The target was TusD, a DsrE-family component of the bacterial sulfur relay (sulfurtransferase) complex TusBCD.

Target sequence: MKILVHLTHGPSAPTQADRAFLIAKTAIEEGHQVSMFLAGAAVELMRDENLNQTLGIGETAITLRDSVNSIIEGGGKIVLSKVSCGARGIEEAELEGKKVELGMPNALVKMTVENDRVITYG

Starting sequence of the 65-residue minibinder: SARDLTAEELIAIARAEGIPVTPSTKISIEASPKKGGRVITYTFGDDPADLELAILALRLMREQQ

Predicted complex (target, then binder):
Amino acid sequence: MKILVHLTHGPSAPTQADRAFLIAKTAIEEGHQVSMFLAGAAVELMRDENLNQTLGIGETAITLRDSVNSIIEGGGKIVLSKVSCGARGIEEAELEGKKVELGMPNALVKMTVENDRVITYG
Amino acid sequence: SARDLTAEELIAIARAEGIPVTPSTKISIEASPKKGGRVITYTFGDDPADLELAILALRLMREQQ
Repeated sequence: MKILVHLTHGPSAPTQADRAFLIAKTAIEEGHQVSMFLAGAAVELMRDENLNQTLGIGETAITLRDSVNSIIEGGGKIVLSKVSCGARGIEEAELEGKKVELGMPNALVKMTVENDRVITYG
Repeated sequence: SARDLTAEELIAIARAEGIPVTPSTKISIEASPKKGGRVITYTFGDDPADLELAILALRLMREQQ
């Protein structure tokens, strides 16, 4: 199926943030076509200080960067809210090399309509 | 089948699989119309069982293909 994982929990809610990436990765392993949309505080997860950490309860010795890379390498797409990034001072240059995309509010609406299932964390 | 899984049905399947569902386990499954069909939205709570429910839901989604 086509699955959208919508995440609004950021570094202050690490268990839910960790679960969103775990579920996206698990869905790719199950053979689903997966996209993620990060909004609100969740866009801060793409900062290097957060990418370099193991979130949540630390189920594995992998960092958030490793989870993001696994999702991208598995054919997943990660879109960050451009409005949320702007509100938090996250510039496009800060995202270079992370293989994520920026999206306006219409991107979330479009992604919701294009997918068969939405799993919401936030 | 075109019949969508309910939250109650997912919980019943979870219990049969040995997932320790409790009254604090929270799930919402909602259908919204889109052009050419529906989109099904899943919301899970914060309990350990809610993670297992999400994983079970992914498996059942694969089986519906």

All structures and binding effects described here were computed rather than measured, and experiments might show otherwise.

## Design 1: R62V

R62V, in the binder's second helix, was predicted to weaken binding. Neither this design nor the starting sequence could be placed reliably on the target, so no contacts explained the difference. The starting sequence remained the parent sequence for the next design.

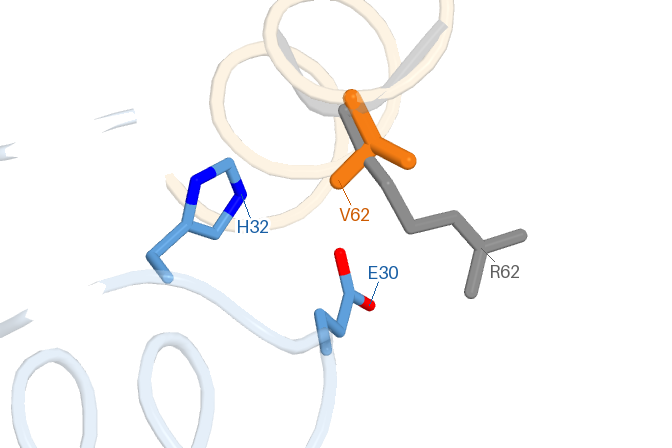
R62V beside target E30 and H32, with the old side chain in gray, the new one in orange and target residues in blue. Dashes in these pictures mark polar contacts in a single prediction; the text goes by what most predictions agree on, which may be fewer bonds.

## Design 2: L53I

Carrying L53I, the binder probably bound more strongly than the parent sequence. The complex now had a credible modelled arrangement, although I53, in the second helix, made no consistent target contact. The β-branched side chain may have acted through the binder's own packing. L53I was carried forward.

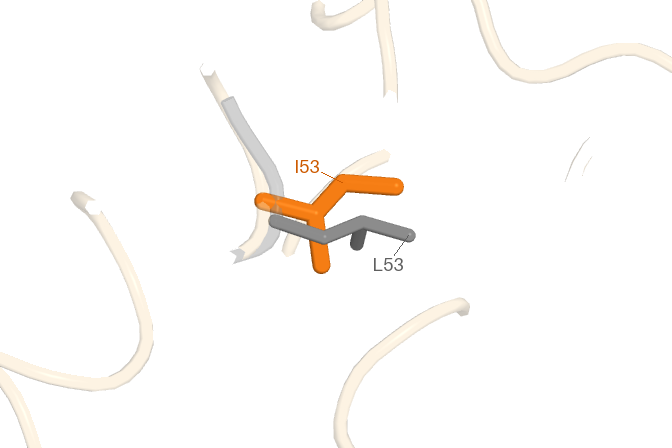
L53I, with no target residue near enough to be drawn.

## Design 3: M61E

M61E made for a far worse predicted binder. In the parent sequence, M61 of the second helix lay against target M1, I3 and R117; with glutamate, no reliable complex emerged. Placing a charge in this largely nonpolar site presumably cost more than any pairing with R117 could repay. Methionine was kept.

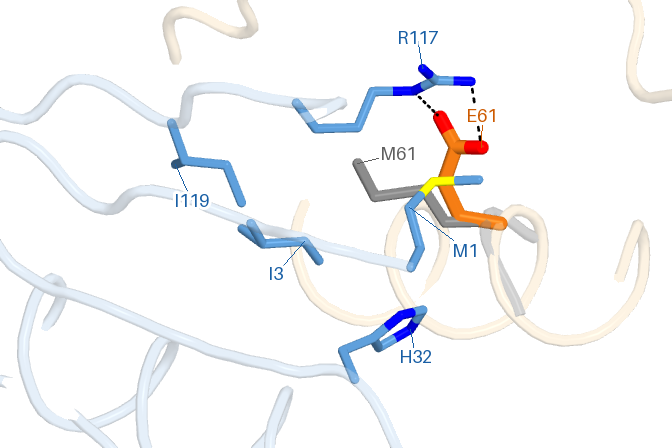
M61E among target M1, I3, H32, R117 and I119.

## Design 4: G45T

Under G45T, predicted affinity fell sharply. The backbone of binder loop residue G45 had hydrogen-bonded to target R19, whereas the threonine design found no definite position. Glycine may have allowed a backbone conformation or close approach that a branched residue could not, and it was retained.

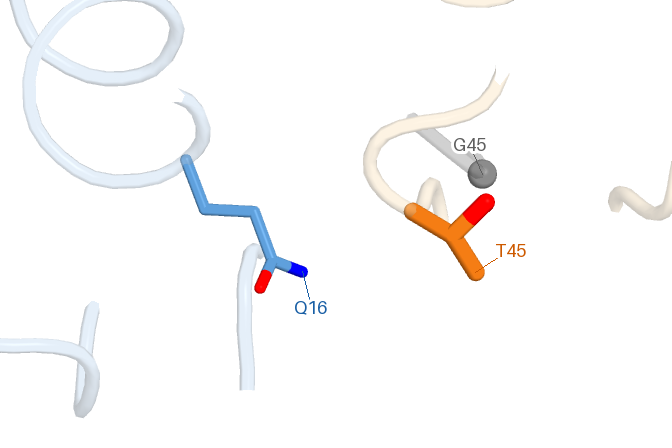
G45T near target Q16.

## Design 5: Y42F+D47T+L51M

The computed effect of Y42F+D47T+L51M was to weaken binding greatly. Binder Y42, in the second strand, had rested on target R117 and I119 and paired its backbone with V118 and T120. The backbone of binder D47 had bonded to target R19, while binder L51 touched target R19, L22, I23 and E59. The new complex was too uncertain to assign blame, and all three substitutions were discarded.

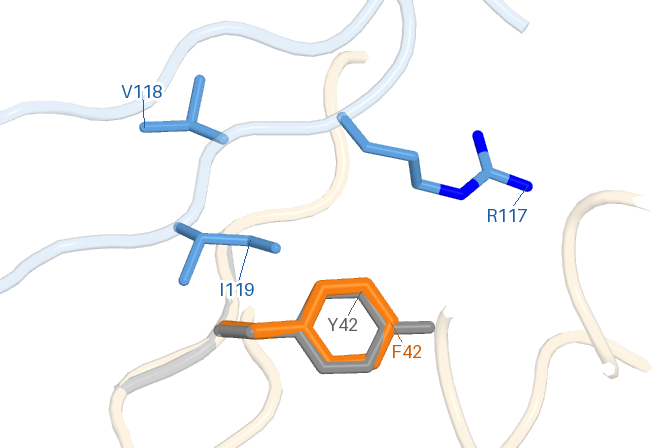
Y42F beside target R117, V118 and I119.

## Design 6: S32T

Taking on S32T resulted in a predicted improvement in binding. Neither serine nor threonine at this first-strand position held a target contact, but binder Q64 gained a hydrogen bond to target R117. Threonine favors β-strands and may have steadied the binder's sheet. S32T entered the parent sequence.

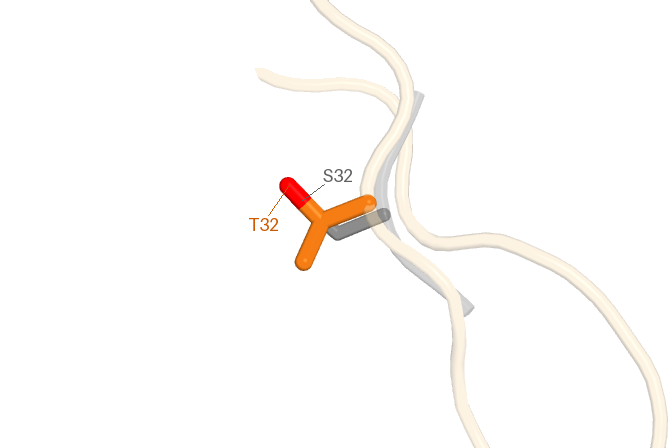
S32T, with no target residue within drawing distance.

## Design 7: V39L

V39L weakened modelled binding. In the binder's second strand, both valine and leucine lay against target T112 and V118, so the contacts did not account for the decline. Leucine's lower strand propensity was one possible cause. The parent sequence was unchanged.

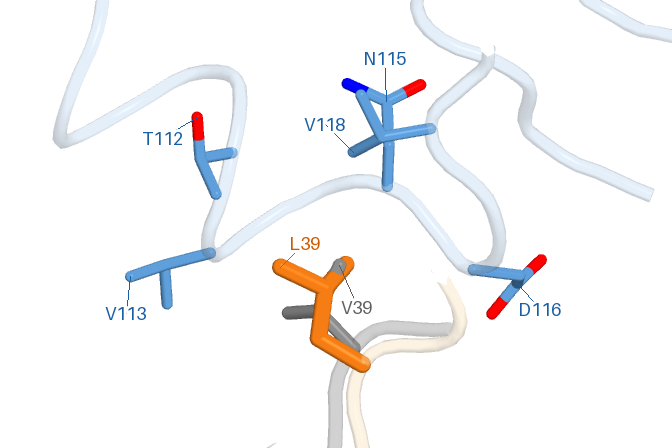
V39L beside target T112, V113, N115, D116 and V118.

## Design 8: K26R+K34R+V39L

With K26R+K34R+V39L, the design was probably a stronger binder than the parent sequence. Binder loop residue K34 had touched target V113 and hydrogen-bonded to the backbones of V113 and N115; arginine kept these contacts and also reached the T112 backbone. Binder position 26 made no lasting contact, L39 kept valine's partners, and binder F44 newly met target Y121.

Arginine's multiple donors suit the free carbonyls at a helix end, making K34R a plausible contributor, though it was not isolated. All three substitutions were adopted, including V39L, which had been unfavorable alone.

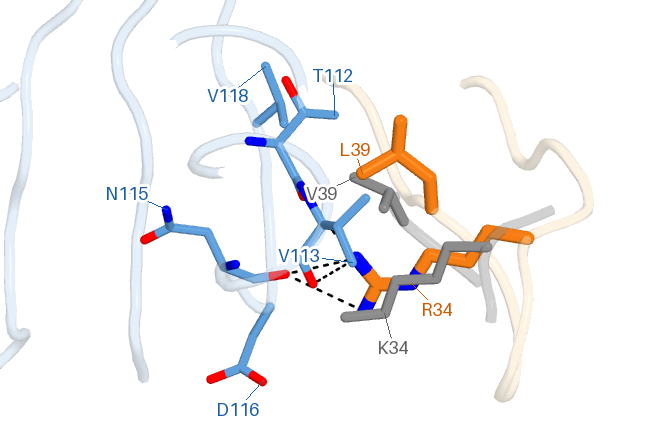
K34R and V39L beside target T112, V113, N115, D116 and V118.

## Design 9: D4N+L58R+Q65A

D4N+L58R+Q65A gave a much poorer binder in the prediction. Binder D4 had formed a salt bridge with target R117, and binder Q65 had touched target M1. From the second helix, L58 had nestled against target I23, T26 and A27. The design could not be positioned with confidence and was dropped. A long, charged arginine on that nonpolar patch was a likely cause, though the other substitutions may have contributed.

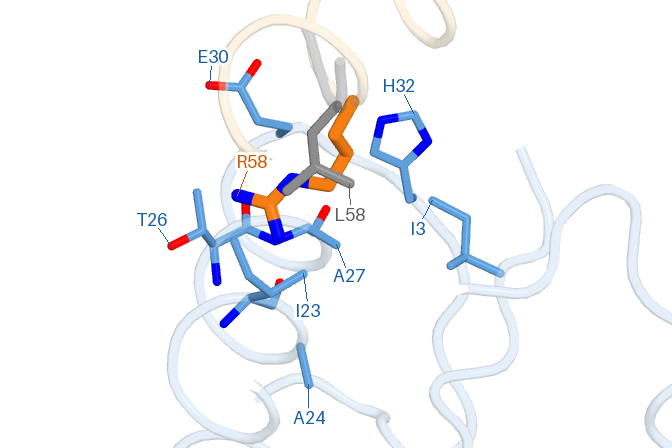
L58R laid onto the earlier design's pose, near target I23, T26, A27 and their neighbors.

## Design 10: I27V+T32I+D47S

Under I27V+T32I+D47S, computed affinity went down. Neither first-strand position engaged the target consistently before or after, and binder S47 preserved the backbone hydrogen bond to target R19. Binder Q64 gained contact with target M1, while binder F44 lost target Y121. That loss may have mattered, but it could not be traced to one substitution, and none was kept.

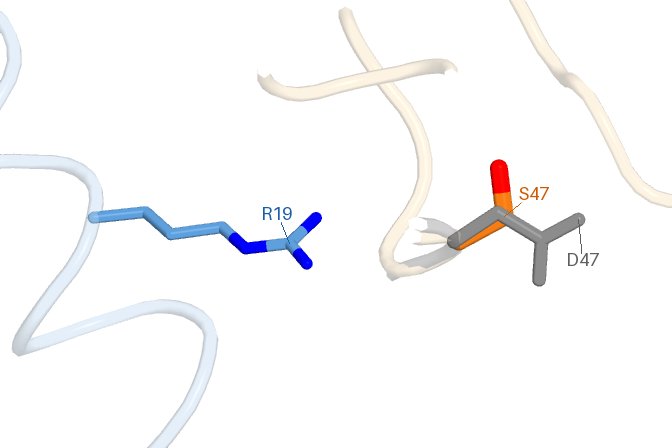
D47S beside target R19.

## Design 11: A16R+K35P+I55K

The predicted effect of A16R+K35P+I55K was to strengthen binding. Position 16, in the binder's first helix, still had no stable target contact. Binder P35 grazed target V113, where lysine had held no contact, and I55K exchanged packing against target T26 for a glancing touch on I23. These changes explained little, although proline may have stiffened the loop bearing binder R34, and binder Q64 gained contact with target M1. All three substitutions were carried forward.

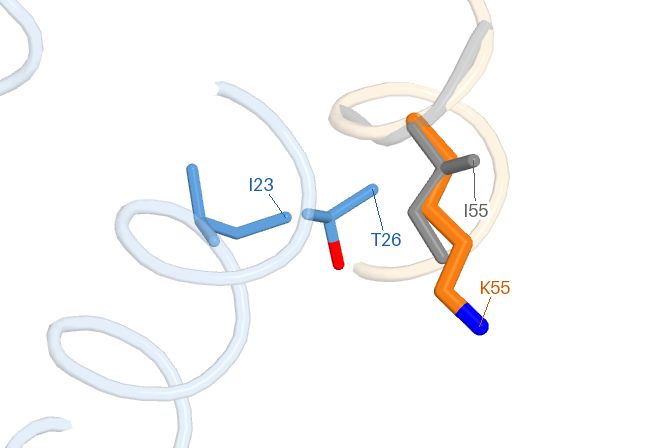
I55K near target I23 and T26.

## Design 12: M61Q+R62K+Q65A

Introducing M61Q+R62K+Q65A resulted in a large predicted loss of binding. Binder M61 had covered target M1, I3 and R117, binder R62 had formed a salt bridge with target E30, and binder Q65 had touched target M1. No dependable complex remained, and the design was discarded. As with M61E, polarity at position 61 was a reasonable suspect, but here it was not isolated.

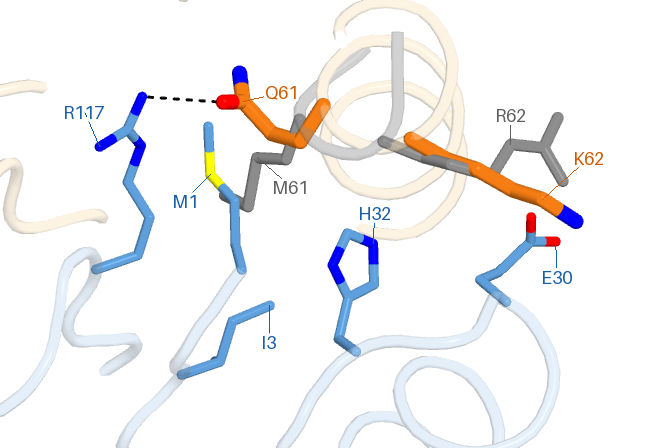
M61Q and R62K among target M1, I3, E30, H32 and R117.

## Design 13: R62I

R62I weakened predicted binding. Isoleucine lay against target E30 and H32 but could not replace arginine's salt bridge to E30. Farther away, binder G45 and D46 lost their hydrogen bonds to target Q16, and D46 parted from target T15. Together with R62V, this suggested that a branched nonpolar residue was a poor exchange for the charge pair. R62 was retained.

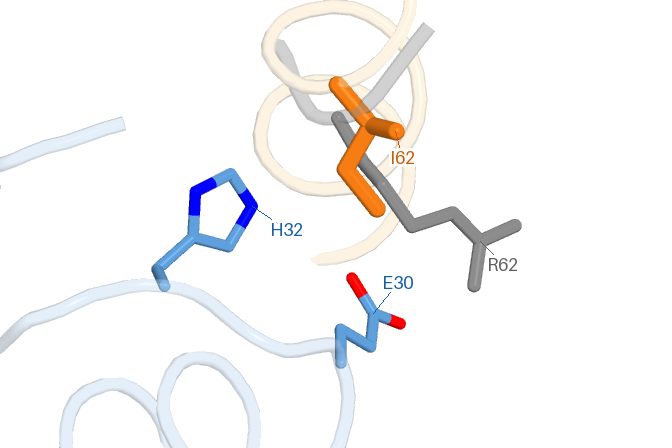
R62I beside target E30 and H32.

## Design 14: R34P+G45H+D47E

Carrying R34P+G45H+D47E, the binder was probably far weaker than the parent sequence. Binder R34 had bonded to the backbones of target T112, V113 and N115, a role proline cannot fill. The binder's backbone had also bonded to target Q16 and R19 at G45, and to R19 at D47. The new design's placement was uncertain; disruption of either loop could have been responsible, and the substitutions were set aside.

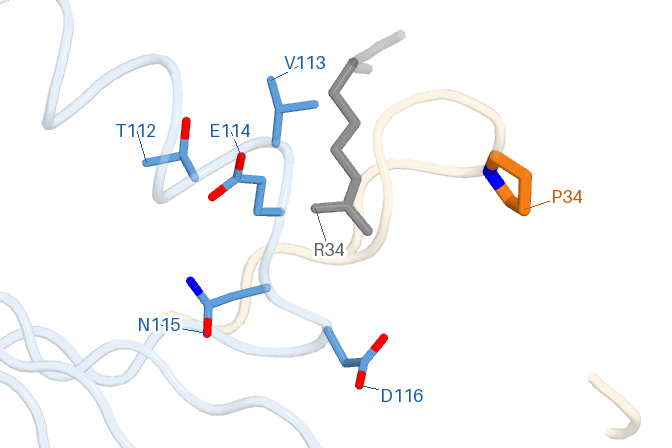
R34P laid onto the earlier design's pose, beside target residues T112 to D116.

## Design 15: G45E+D46Y+M61F

G45E+D46Y+M61F made for a far worse binder in the model. Binder D46 had touched target T15 and hydrogen-bonded to Q16 and, through its backbone, R19, alongside the bonds from binder G45. No trustworthy arrangement survived. Larger residues may have distorted this loop, or rigid phenylalanine may have fitted poorly where methionine met target M1, I3 and R117. The parent sequence stood.

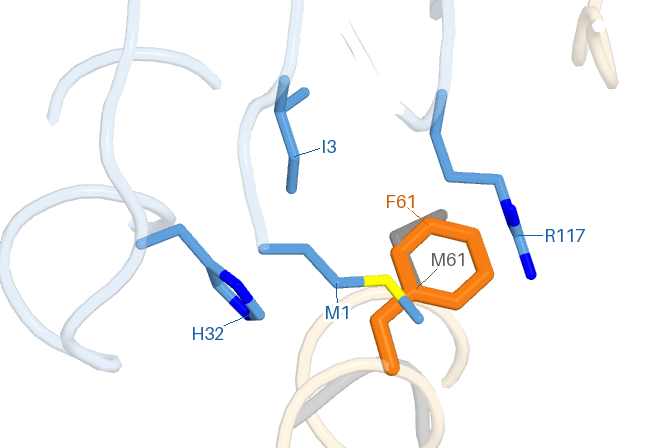
M61F among target M1, I3, H32 and R117.

## Design 16: Y42I

Under Y42I, expected affinity dropped steeply. The design lacked a well-defined complex, even though isoleucine favors strands and could in principle keep the backbone bonds to target V118 and T120. This implied a role for the tyrosine side chain itself, perhaps in spreading over target R117 and I119. Y42 was kept.

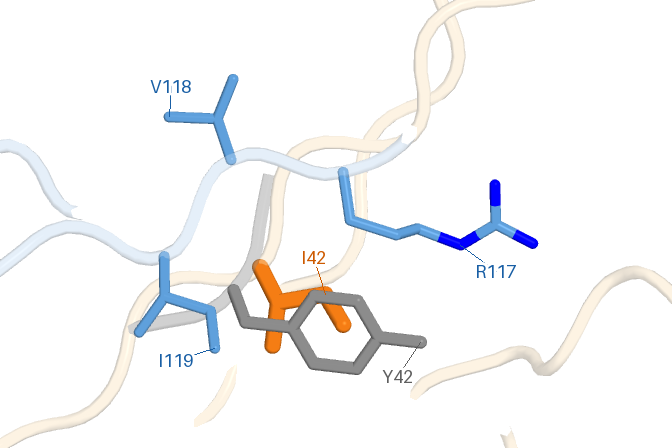
Y42I beside target R117, V118 and I119.

## Design 17: L58M

The modelled effect of L58M was to weaken binding greatly. Methionine kept contact with target I23 and A27 and the backbone hydrogen bond to H32, but exchanged T26 for I119. Binder M61, D46 and G45 lost contacts with target I3, T15 and Q16, respectively. Hydrophobicity alone thus seemed insufficient, and leucine's branched shape may have helped seat the whole binder. The substitution was rejected.

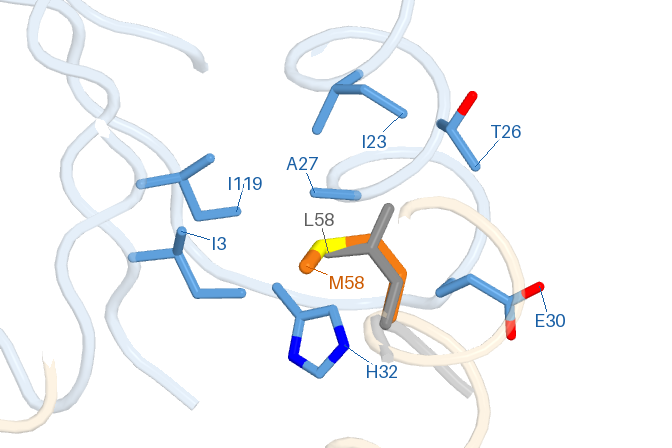
L58M among target I23, T26, A27, H32, I119 and their neighbors.

## The final design and the target's preferences

Design 11 was the best overall, with a confidently modelled interface and far better predicted binding than the starting sequence. It carried A16R+K26R+S32T+K34R+K35P+V39L+L53I+I55K.

Final sequence: SARDLTAEELIAIARREGIPVTPSTRISIEATPRPGGRLITYTFGDDPADLEIAKLALRLMREQQ

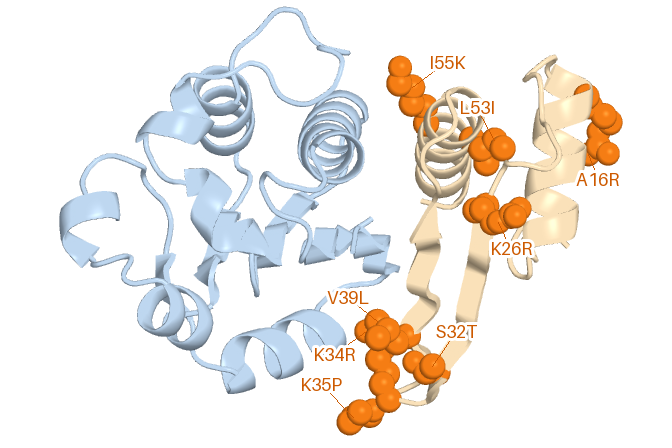
The final complex, with the target in pale blue, the binder in pale orange and side chains that differ from the start as orange spheres.

The predictions favored a binder that paired its second strand, through I40 and Y42, with target V118 and T120, and kept tyrosine at position 42. Flanking that strand, the preferred design had arginine at 34, bonding to the target backbone, and glycine at 45 followed by two aspartates, a loop that engaged target Q16 and R19. Its second helix offered nonpolar L51, A54 and L58 to the surface around target I23, flexible methionine at 61 to target M1, I3 and R117, and arginine at 62 to target E30.

The predictions argued against enlarging G45, replacing Y42 or L58, making position 61 polar, or giving position 62 a branched nonpolar residue. They favored preserving these contacts while making conservative substitutions outside them, as with L53I and S32T.